Side-chain chemistry of a minibinder against a YjbQ family protein

A protein surface rich in charged and polar groups poses a difficult problem: water already satisfies those groups, and a binder must replace each hydrogen bond it displaces. The site considered here, on a YjbQ family protein from the Terrabacteria group, is such a surface. An aspartate-rich stretch of helix and loop lies near an arginine-bearing loop and strand, with only scattered nonpolar side chains.

The target sequence is: MPAAATLITTSAREQIIDITREVQSLVAGMLDGAGIVCISVPHCTCAVYVNENESGLVADTISLIDRLTSGGWKHDLIDNNADSHLAATLIGSSVVLPVIDGGIELGTWQRIMLVELDGPRQRRISVTAVGDAAAGGL

The starting binder, a helical protein of 93 residues, is: QLPELTEEQIDNPNVGEVEVLVAEEMGITVAELLAKRRQVKAQAAAQGPDALERALRLNKERRAQNGRLPGESDEEWRERQVRNYLRFLSAVQ

Predicted starting complex, target first:
Amino acid sequence: MPAAATLITTSAREQIIDITREVQSLVAGMLDGAGIVCISVPHCTCAVYVNENESGLVADTISLIDRLTSGGWKHDLIDNNADSHLAATLIGSSVVLPVIDGGIELGTWQRIMLVELDGPRQRRISVTAVGDAAAGGL
Amino acid sequence: QLPELTEEQIDNPNVGEVEVLVAEEMGITVAELLAKRRQVKAQAAAQGPDALERALRLNKERRAQNGRLPGESDEEWRERQVRNYLRFLSAVQ
Repeated sequence: MPAAATLITTSAREQIIDITREVQSLVAGMLDGAGIVCISVPHCTCAVYVNENESGLVADTISLIDRLTSGGWKHDLIDNNADSHLAATLIGSSVVLPVIDGGIELGTWQRIMLVELDGPRQRRISVTAVGDAAAGGL
Repeated sequence: QLPELTEEQIDNPNVGEVEVLVAEEMGITVAELLAKRRQVKAQAAAQGPDALERALRLNKERRAQNGRLPGESDEEWRERQVRNYLRFLSAVQ
């Protein structure tokens, strides 16, 4: 199975970054035809989602997550970042997308979004693809 | 510029760029810094629930300031992070 990883540097405590171009570049060398790709952030305080990259919606996404994860949390008794862990759980750490003709299939407004929840940090993005050899073998 | 992290540090959910920077400036390991951070909460808990609540709030306020301010140079950001961390580590004394 083809796999690759890259590092993205974040600069704020919370930050959303459109990583679509970076991920599509990694995938372009992985498959010759159809398949699926898993895009994952192997971190407890970072997340990934697919939606529109519009500045108001990005700000609303951060505001919503902040509201949902505010509070006194038991994890803060031993560490200091429970809100970041909970946000990562709510959003998720991976997305699975179709690959057609060596490229990730996205709707017109869909972007792959990295969510920094406890920055500034370096964050690993991992991409693993599985090709559909049956599509080529019909 | 943010400090360079090792692969092990990148994987650790308790370590960000600020922890690496502050440990370096204090001349201690990141593990030693994290231990000092945990000691603040343990000391506050021993004083009572009000002291613990204050320590938890101060740590959240410190984390909220980890990002760079508009127009802040690398050196200004580094100095502010060290100052903020030392203030937090002294909070129970």

All structures and binding effects described here are computed predictions, not measurements. Each variant is made from the best design so far and compared with it, and every mutation is in the binder.

1. The first variant combines asparagine 14 to glutamate, lysine 41 to glutamine, lysine 60 to arginine and asparagine 66 to arginine. On the target, Asn14 rests against Asp79, Lys41 hydrogen-bonds to the backbone of Asp76 and Asp79, Lys60 engages Asp76 and the Gly71 backbone, and Asn66 grazes Gly119 and Pro120. The combination is likely a setback. No reliable complex emerges; adding negative charge and removing positive charge beside the target's aspartates may be responsible, but no mutation is isolated.

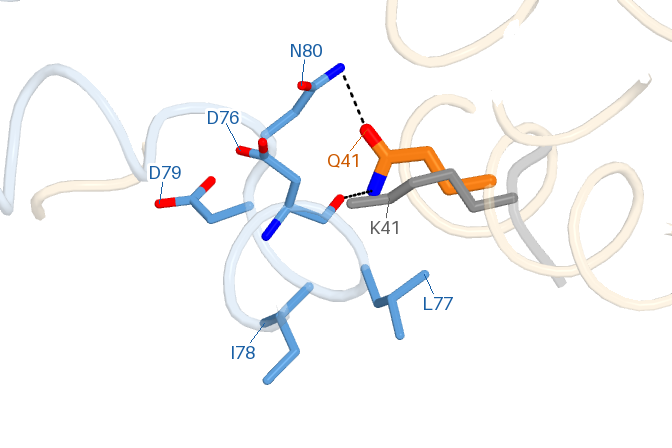
Lysine 41 to glutamine near target residues Asp76 to Asn80, with the old side chain gray, the new one orange and the target's residues blue, as in all close-ups. The close-ups each come from a single predicted structure, whose polar contacts are dashed; some don't hold up in repeat predictions, and the text doesn't count them.

2. Arginine 37 to leucine alters a third-helix residue that only brushes the target's Asn80. Applied to this binder, it is predicted to be detrimental to binding. The placement of the binder becomes uncertain, perhaps because a positive charge near the target's Asp79 helps even without close contact.

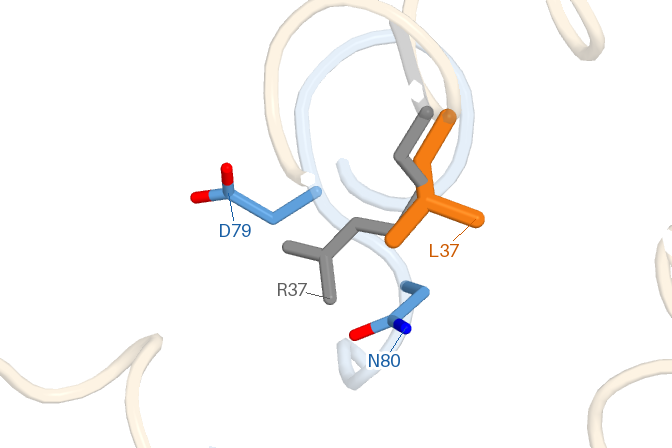
Arginine 37 to leucine, with the target's Asp79 and Asn80.

3. Valine 15 to glutamate changes a loop residue whose backbone hydrogen-bonds to the target's Arg121. The mutation is flagged as a possible affinity loss. No binding mode is well defined, and the original contact does not explain why, since glutamate offers the same backbone groups.

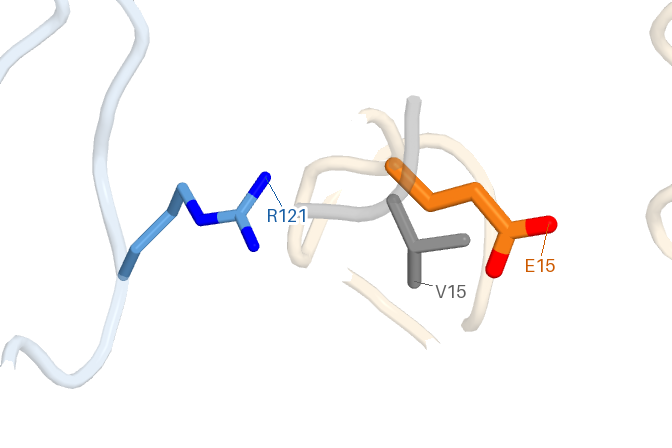
Valine 15 to glutamate, with the target's Arg121.

4. Asparagine 14 to glycine removes the side chain lying against the target's Asp79. With this mutation, the binder is expected to underperform the best design so far. The complex cannot be modelled with confidence; glycine plausibly both forfeits the contact and loosens the loop.

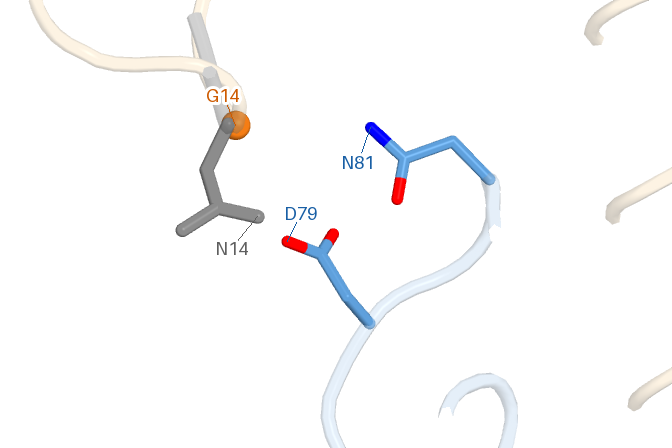
Asparagine 14 to glycine, with the target's Asp79 and Asn81.

5. Leucine 5 to phenylalanine, glutamine 9 to arginine, isoleucine 10 to valine and arginine 63 to histidine enter together. Leu5 and Gln9 skim the target's Gln122 and Arg121, respectively, and Ile10 lies against its Leu7 and Gln122. Arg63 forms salt bridges with the target's Asp83 and Asp118 and hydrogen bonds to its Ser84 and Asn80 backbone. Modelling suggests poorer binding. There is no dependable structure to inspect, but the shorter, mostly neutral histidine is a reasonable suspect among the four.

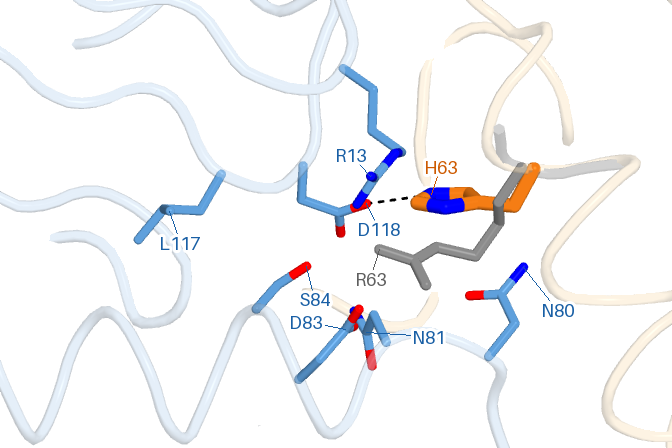
Arginine 63 to histidine, with target residues including Arg13, Asn80, Asp83, Ser84 and Asp118.

6. Leucine 52 to tyrosine enlarges a fourth-helix residue in marginal contact with the target's Leu77. This is likely a step backward. The binder finds no convincing position, a result that so faint a contact leaves unexplained.

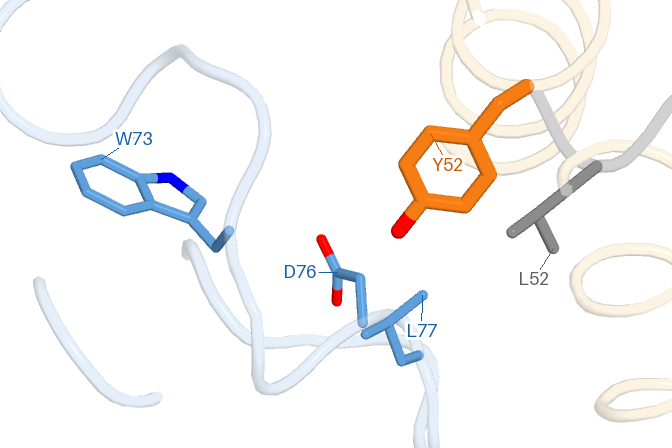
Leucine 52 to tyrosine, with the target's Trp73, Asp76 and Leu77.

7. Asparagine 59 to serine shortens a fourth-helix side chain that presses on the target's Asn80. It is predicted to benefit binding, and the variant becomes the best design so far. Serine scarcely reaches Asn80, while the binder's Val18 now meets the target's Pro120 and the binder's Arg63 meets the target's Arg13. A smaller residue may let the surrounding surfaces settle closer.

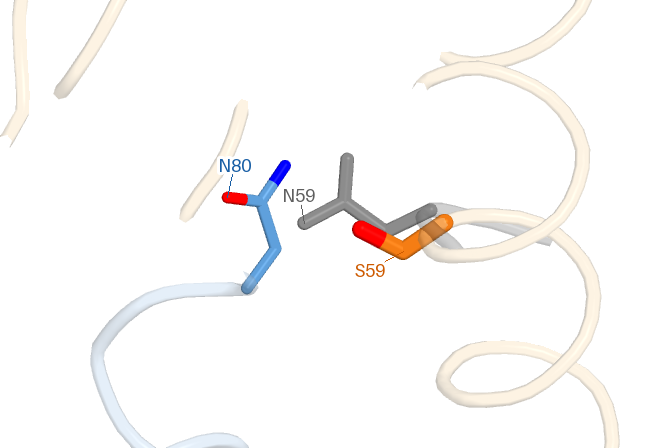
Asparagine 59 to serine, with the target's Asn80.

8. Leucine 2 to methionine affects the binder's N-terminus, where leucine lies on the target's Thr9 and Pro120. Affinity is predicted to stay about the same, and the mutation is not kept. Methionine makes no persistent contact, which suggests that this terminal packing contributes little.

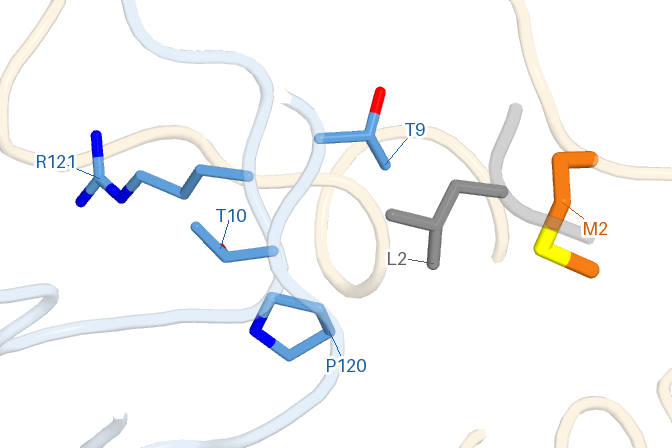
Leucine 2 to methionine, with the target's Thr9, Thr10, Pro120 and Arg121.

9. This variant joins isoleucine 10 to leucine, asparagine 12 to aspartate, glutamate 17 to tyrosine and arginine 68 to proline. On the target, Ile10 touches Leu7 and Gln122, the Asn12 backbone bonds to Arg121, and Arg68 grazes Ser11. Glu17 lies against the target's Arg121 and hydrogen-bonds to the backbone of its Pro120 and Gln122. With these mutations, the binder is expected to outbind the best design so far by a wide margin, and all four are carried forward.

Tyr17 keeps the backbone bond to Pro120, spreads across the target's Thr9, Pro120, Arg121 and Gln122, and hydrogen-bonds to Thr9. Leu10 adds a backbone bond to Arg121, while Asp12 and Pro68 retain their predecessors' contacts. The binder's Leu5 settles onto Arg121 and Gln122, although some contacts lapse, including the salt bridge from its Asp11 to the target's Arg124. An aromatic ring suits a proline and the aliphatic stems of polar side chains, but the credit belongs to the set.

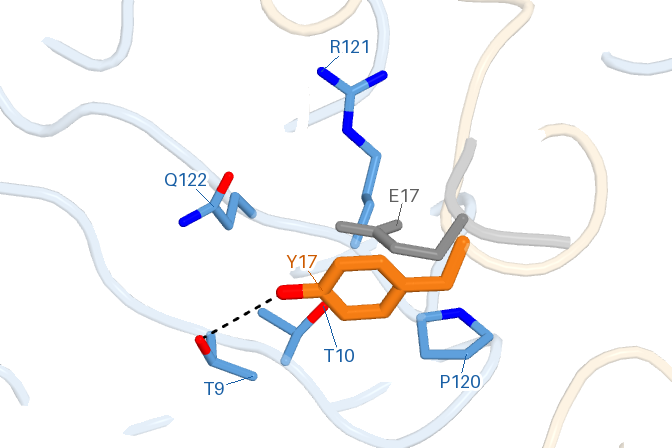
Glutamate 17 to tyrosine, with the target's Thr9, Thr10, Pro120, Arg121 and Gln122.

10. Glutamate 7 to tyrosine, proline 13 to histidine, arginine 37 to asparagine and lysine 60 to histidine are combined. Glu7, Arg37 and Lys60 form salt bridges with the target's Arg124, Asp79 and Asp76, respectively, and Pro13 rests on its His85 with a backbone bond to Asn81. Modelling suggests much poorer binding. No credible complex results, possibly because charge pairing and loop rigidity are surrendered together.

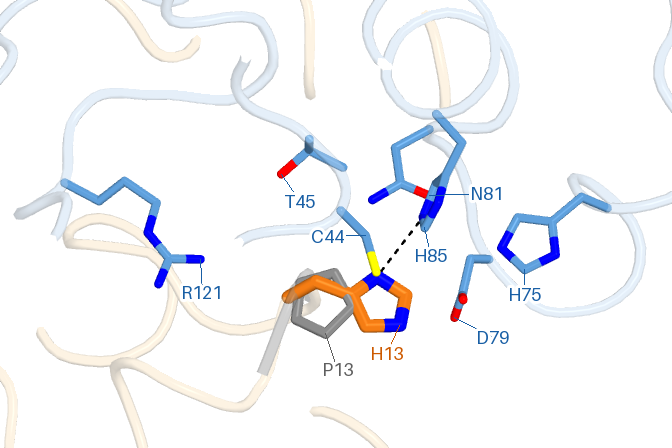
Proline 13 to histidine, with target residues including Asp79, Asn81, His85 and Arg121.

11. Glutamate 4 to threonine, leucine 5 to asparagine, tyrosine 17 to glutamate and leucine 56 to tyrosine form the next variant. On the target, Glu4 brushes Gln122, Leu5 covers Arg121 and Gln122, Tyr17 spans Thr9 and Pro120 to Gln122, and Leu56 meets Asp76 and Leu77. The set is likely a major setback. The binding geometry is unresolved; losing nonpolar cover at positions 5 and 17 could account for this, though the mutations cannot be separated.

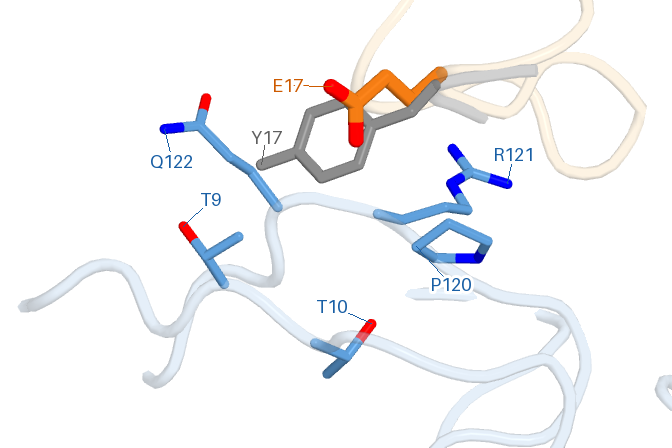
Tyrosine 17 to glutamate, with the target's Thr9, Thr10, Pro120, Arg121 and Gln122.

12. Glutamate 4 to alanine trims a residue at the fringe of the target's Gln122. It is predicted to be roughly neutral for binding and is not adopted. Alanine makes the same glancing contact, so the charge appears dispensable.

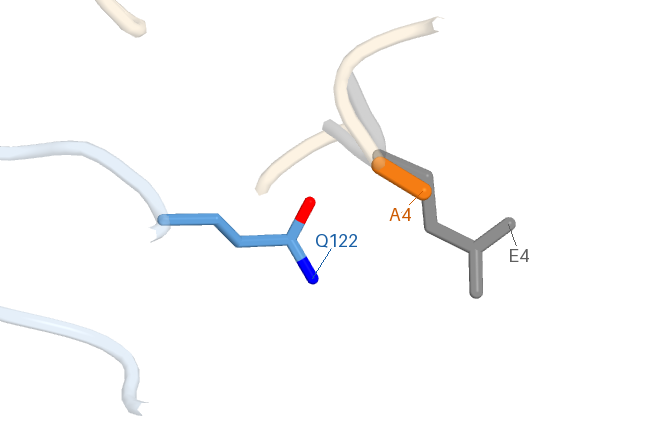
Glutamate 4 to alanine, with the target's Gln122.

13. Asparagine 14 to histidine replaces an amide that now hydrogen-bonds to the target's Asp79 and Asn81. The prediction flags a possible large loss of affinity. Histidine keeps the bond to Asp79 but not to Asn81, and contacts gained elsewhere evidently do not compensate. Since glycine also fares worse here, the site seems to need asparagine's particular size and bonding geometry.

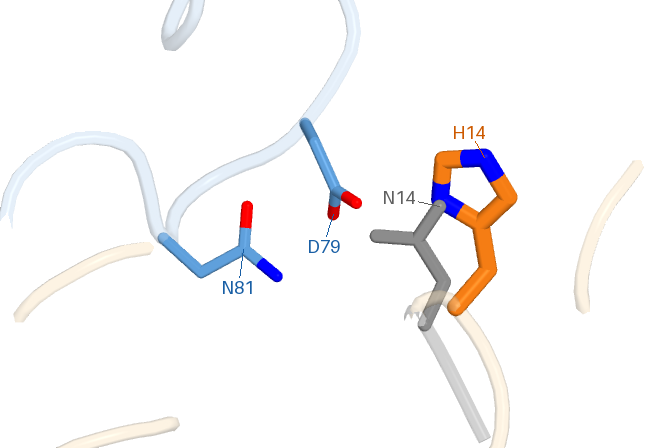
Asparagine 14 to histidine, with the target's Asp79 and Asn81.

14. Glutamate 7 to lysine reverses the charge of a first-helix residue paired with the target's Arg124. The variant is expected to bind less well than the best design so far. Lysine finds no stable partner, and the binder's Leu5 and Leu10 lose packing on the target's Arg121 and Leu7, respectively. The salt bridge probably helps hold this whole segment down.

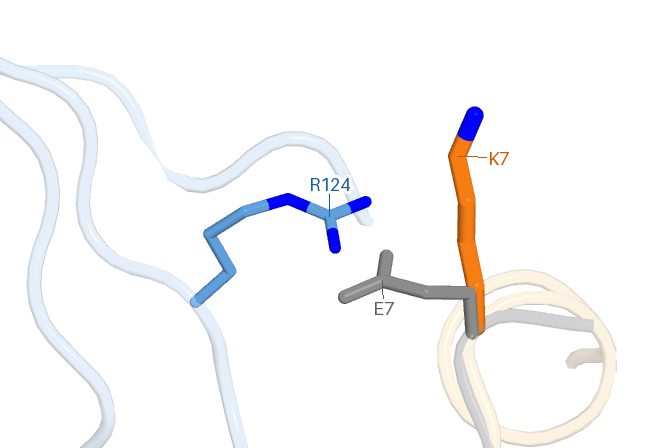
Glutamate 7 to lysine, with the target's Arg124.

15. Valine 18 to proline changes a residue early in the second helix that now makes only slight contact with the target's Pro120. Modelling suggests better binding, and the mutation is retained. The new ring sits against Pro120, although the binder's Lys60 loses its bond to the target's Gly71 backbone. Proline is often tolerated in the first turn of a helix, where it may add rigidity as well as nonpolar contact.

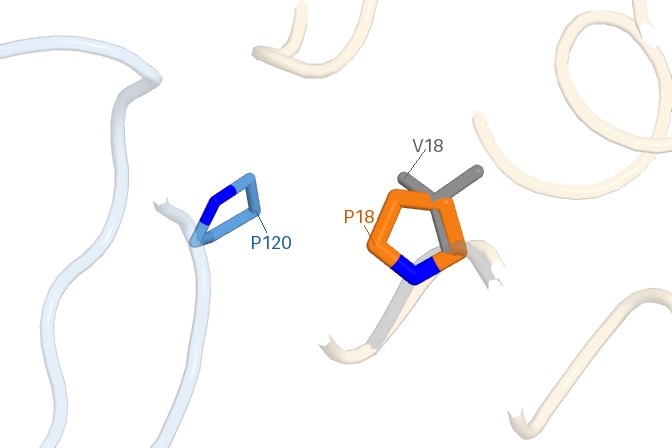
Valine 18 to proline, with the target's Pro120.

16. Arginine 63 to methionine removes a charge that pairs with the target's Asp83 and Asp118 but also lies near its like-charged Arg13. This is likely a change for the worse. Methionine preserves packing against the target's Arg13, Asn80 and Asn81, yet makes none of arginine's salt bridges or hydrogen bonds. Those interactions apparently outweigh the repulsion, consistent with the earlier histidine-containing variant.

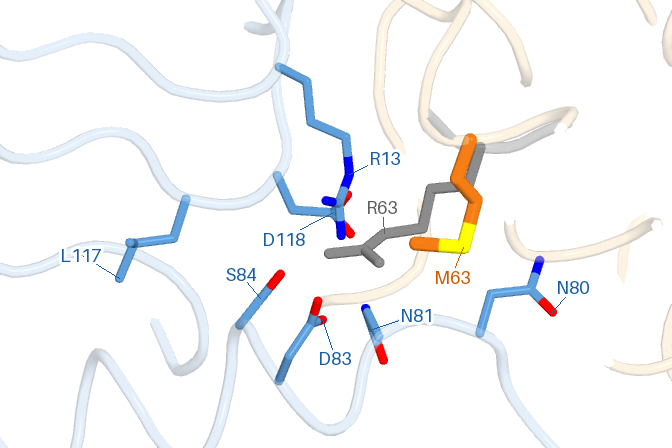
Arginine 63 to methionine, with target residues including Arg13, Asn80, Asn81, Asp83 and Asp118.

17. Aspartate 12 to isoleucine alters a loop residue that reaches the target's Arg121 through its backbone. It is predicted to be strongly detrimental to binding. That bond survives, but the binder's Pro13, Tyr17 and Arg38 lose polar contacts with the target's Asn81, Thr9 and Asp79, respectively. The effect may be indirect, with a branched, nonpolar side chain disfavoring the loop shape that aspartate or asparagine allows.

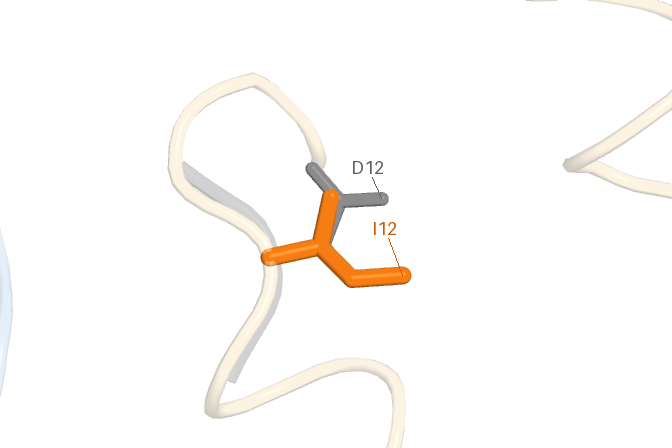
Aspartate 12 to isoleucine, with no target residue close enough to be drawn.

The best design overall is variant 15, which carries Leu10, Asp12, Tyr17, Pro18, Ser59 and Pro68. Its interface is modelled with confidence, and it is predicted to bind far better than the starting design.

Its sequence is: QLPELTEEQLDDPNVGYPEVLVAEEMGITVAELLAKRRQVKAQAAAQGPDALERALRLSKERRAQNGPLPGESDEEWRERQVRNYLRFLSAVQ

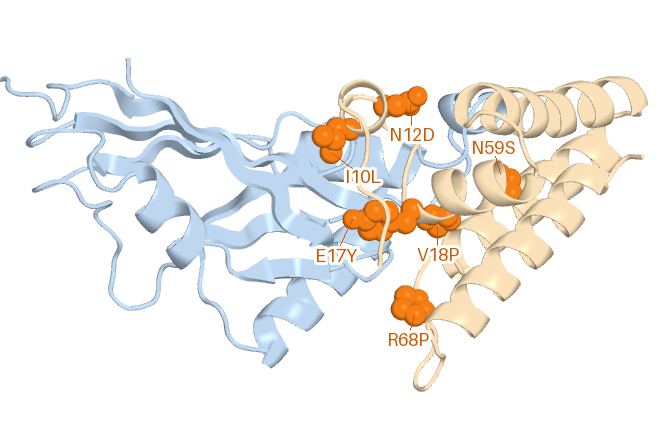
The final complex, with the target pale blue, the binder pale orange and the side chains that differ from the start shown as orange spheres.

The predictions favor a binder that matches the charge of each part of this site. The target's Asp76, Asp79, Asp83 and Asp118 are met by the binder's Arg37, Arg38, Lys41, Lys60 and Arg63, of which positions 37 and 63 are tested singly. The target's Arg124 calls for an acidic residue at binder position 7. Between these regions, the binder loop from 12 to 15 hydrogen-bonds to the target's Arg121, Asp79 and Asn81, and does best with a small polar residue at 12, asparagine at 14 and valine rather than glutamate at 15.

Around the target's Pro120 to Gln122, the predictions favor nonpolar cover: proline at binder position 18 and, on evidence from combined mutations only, tyrosine at 17 and leucine at 5 and 10. Serine is preferred to asparagine at 59, opposite the target's Asn80, while binder positions 2 and 4 tolerate the replacements tried. The changes to avoid are neutralizing or reversing the paired charges, disturbing the loop's side chains even where only the backbone makes contact, and placing tyrosine at 52.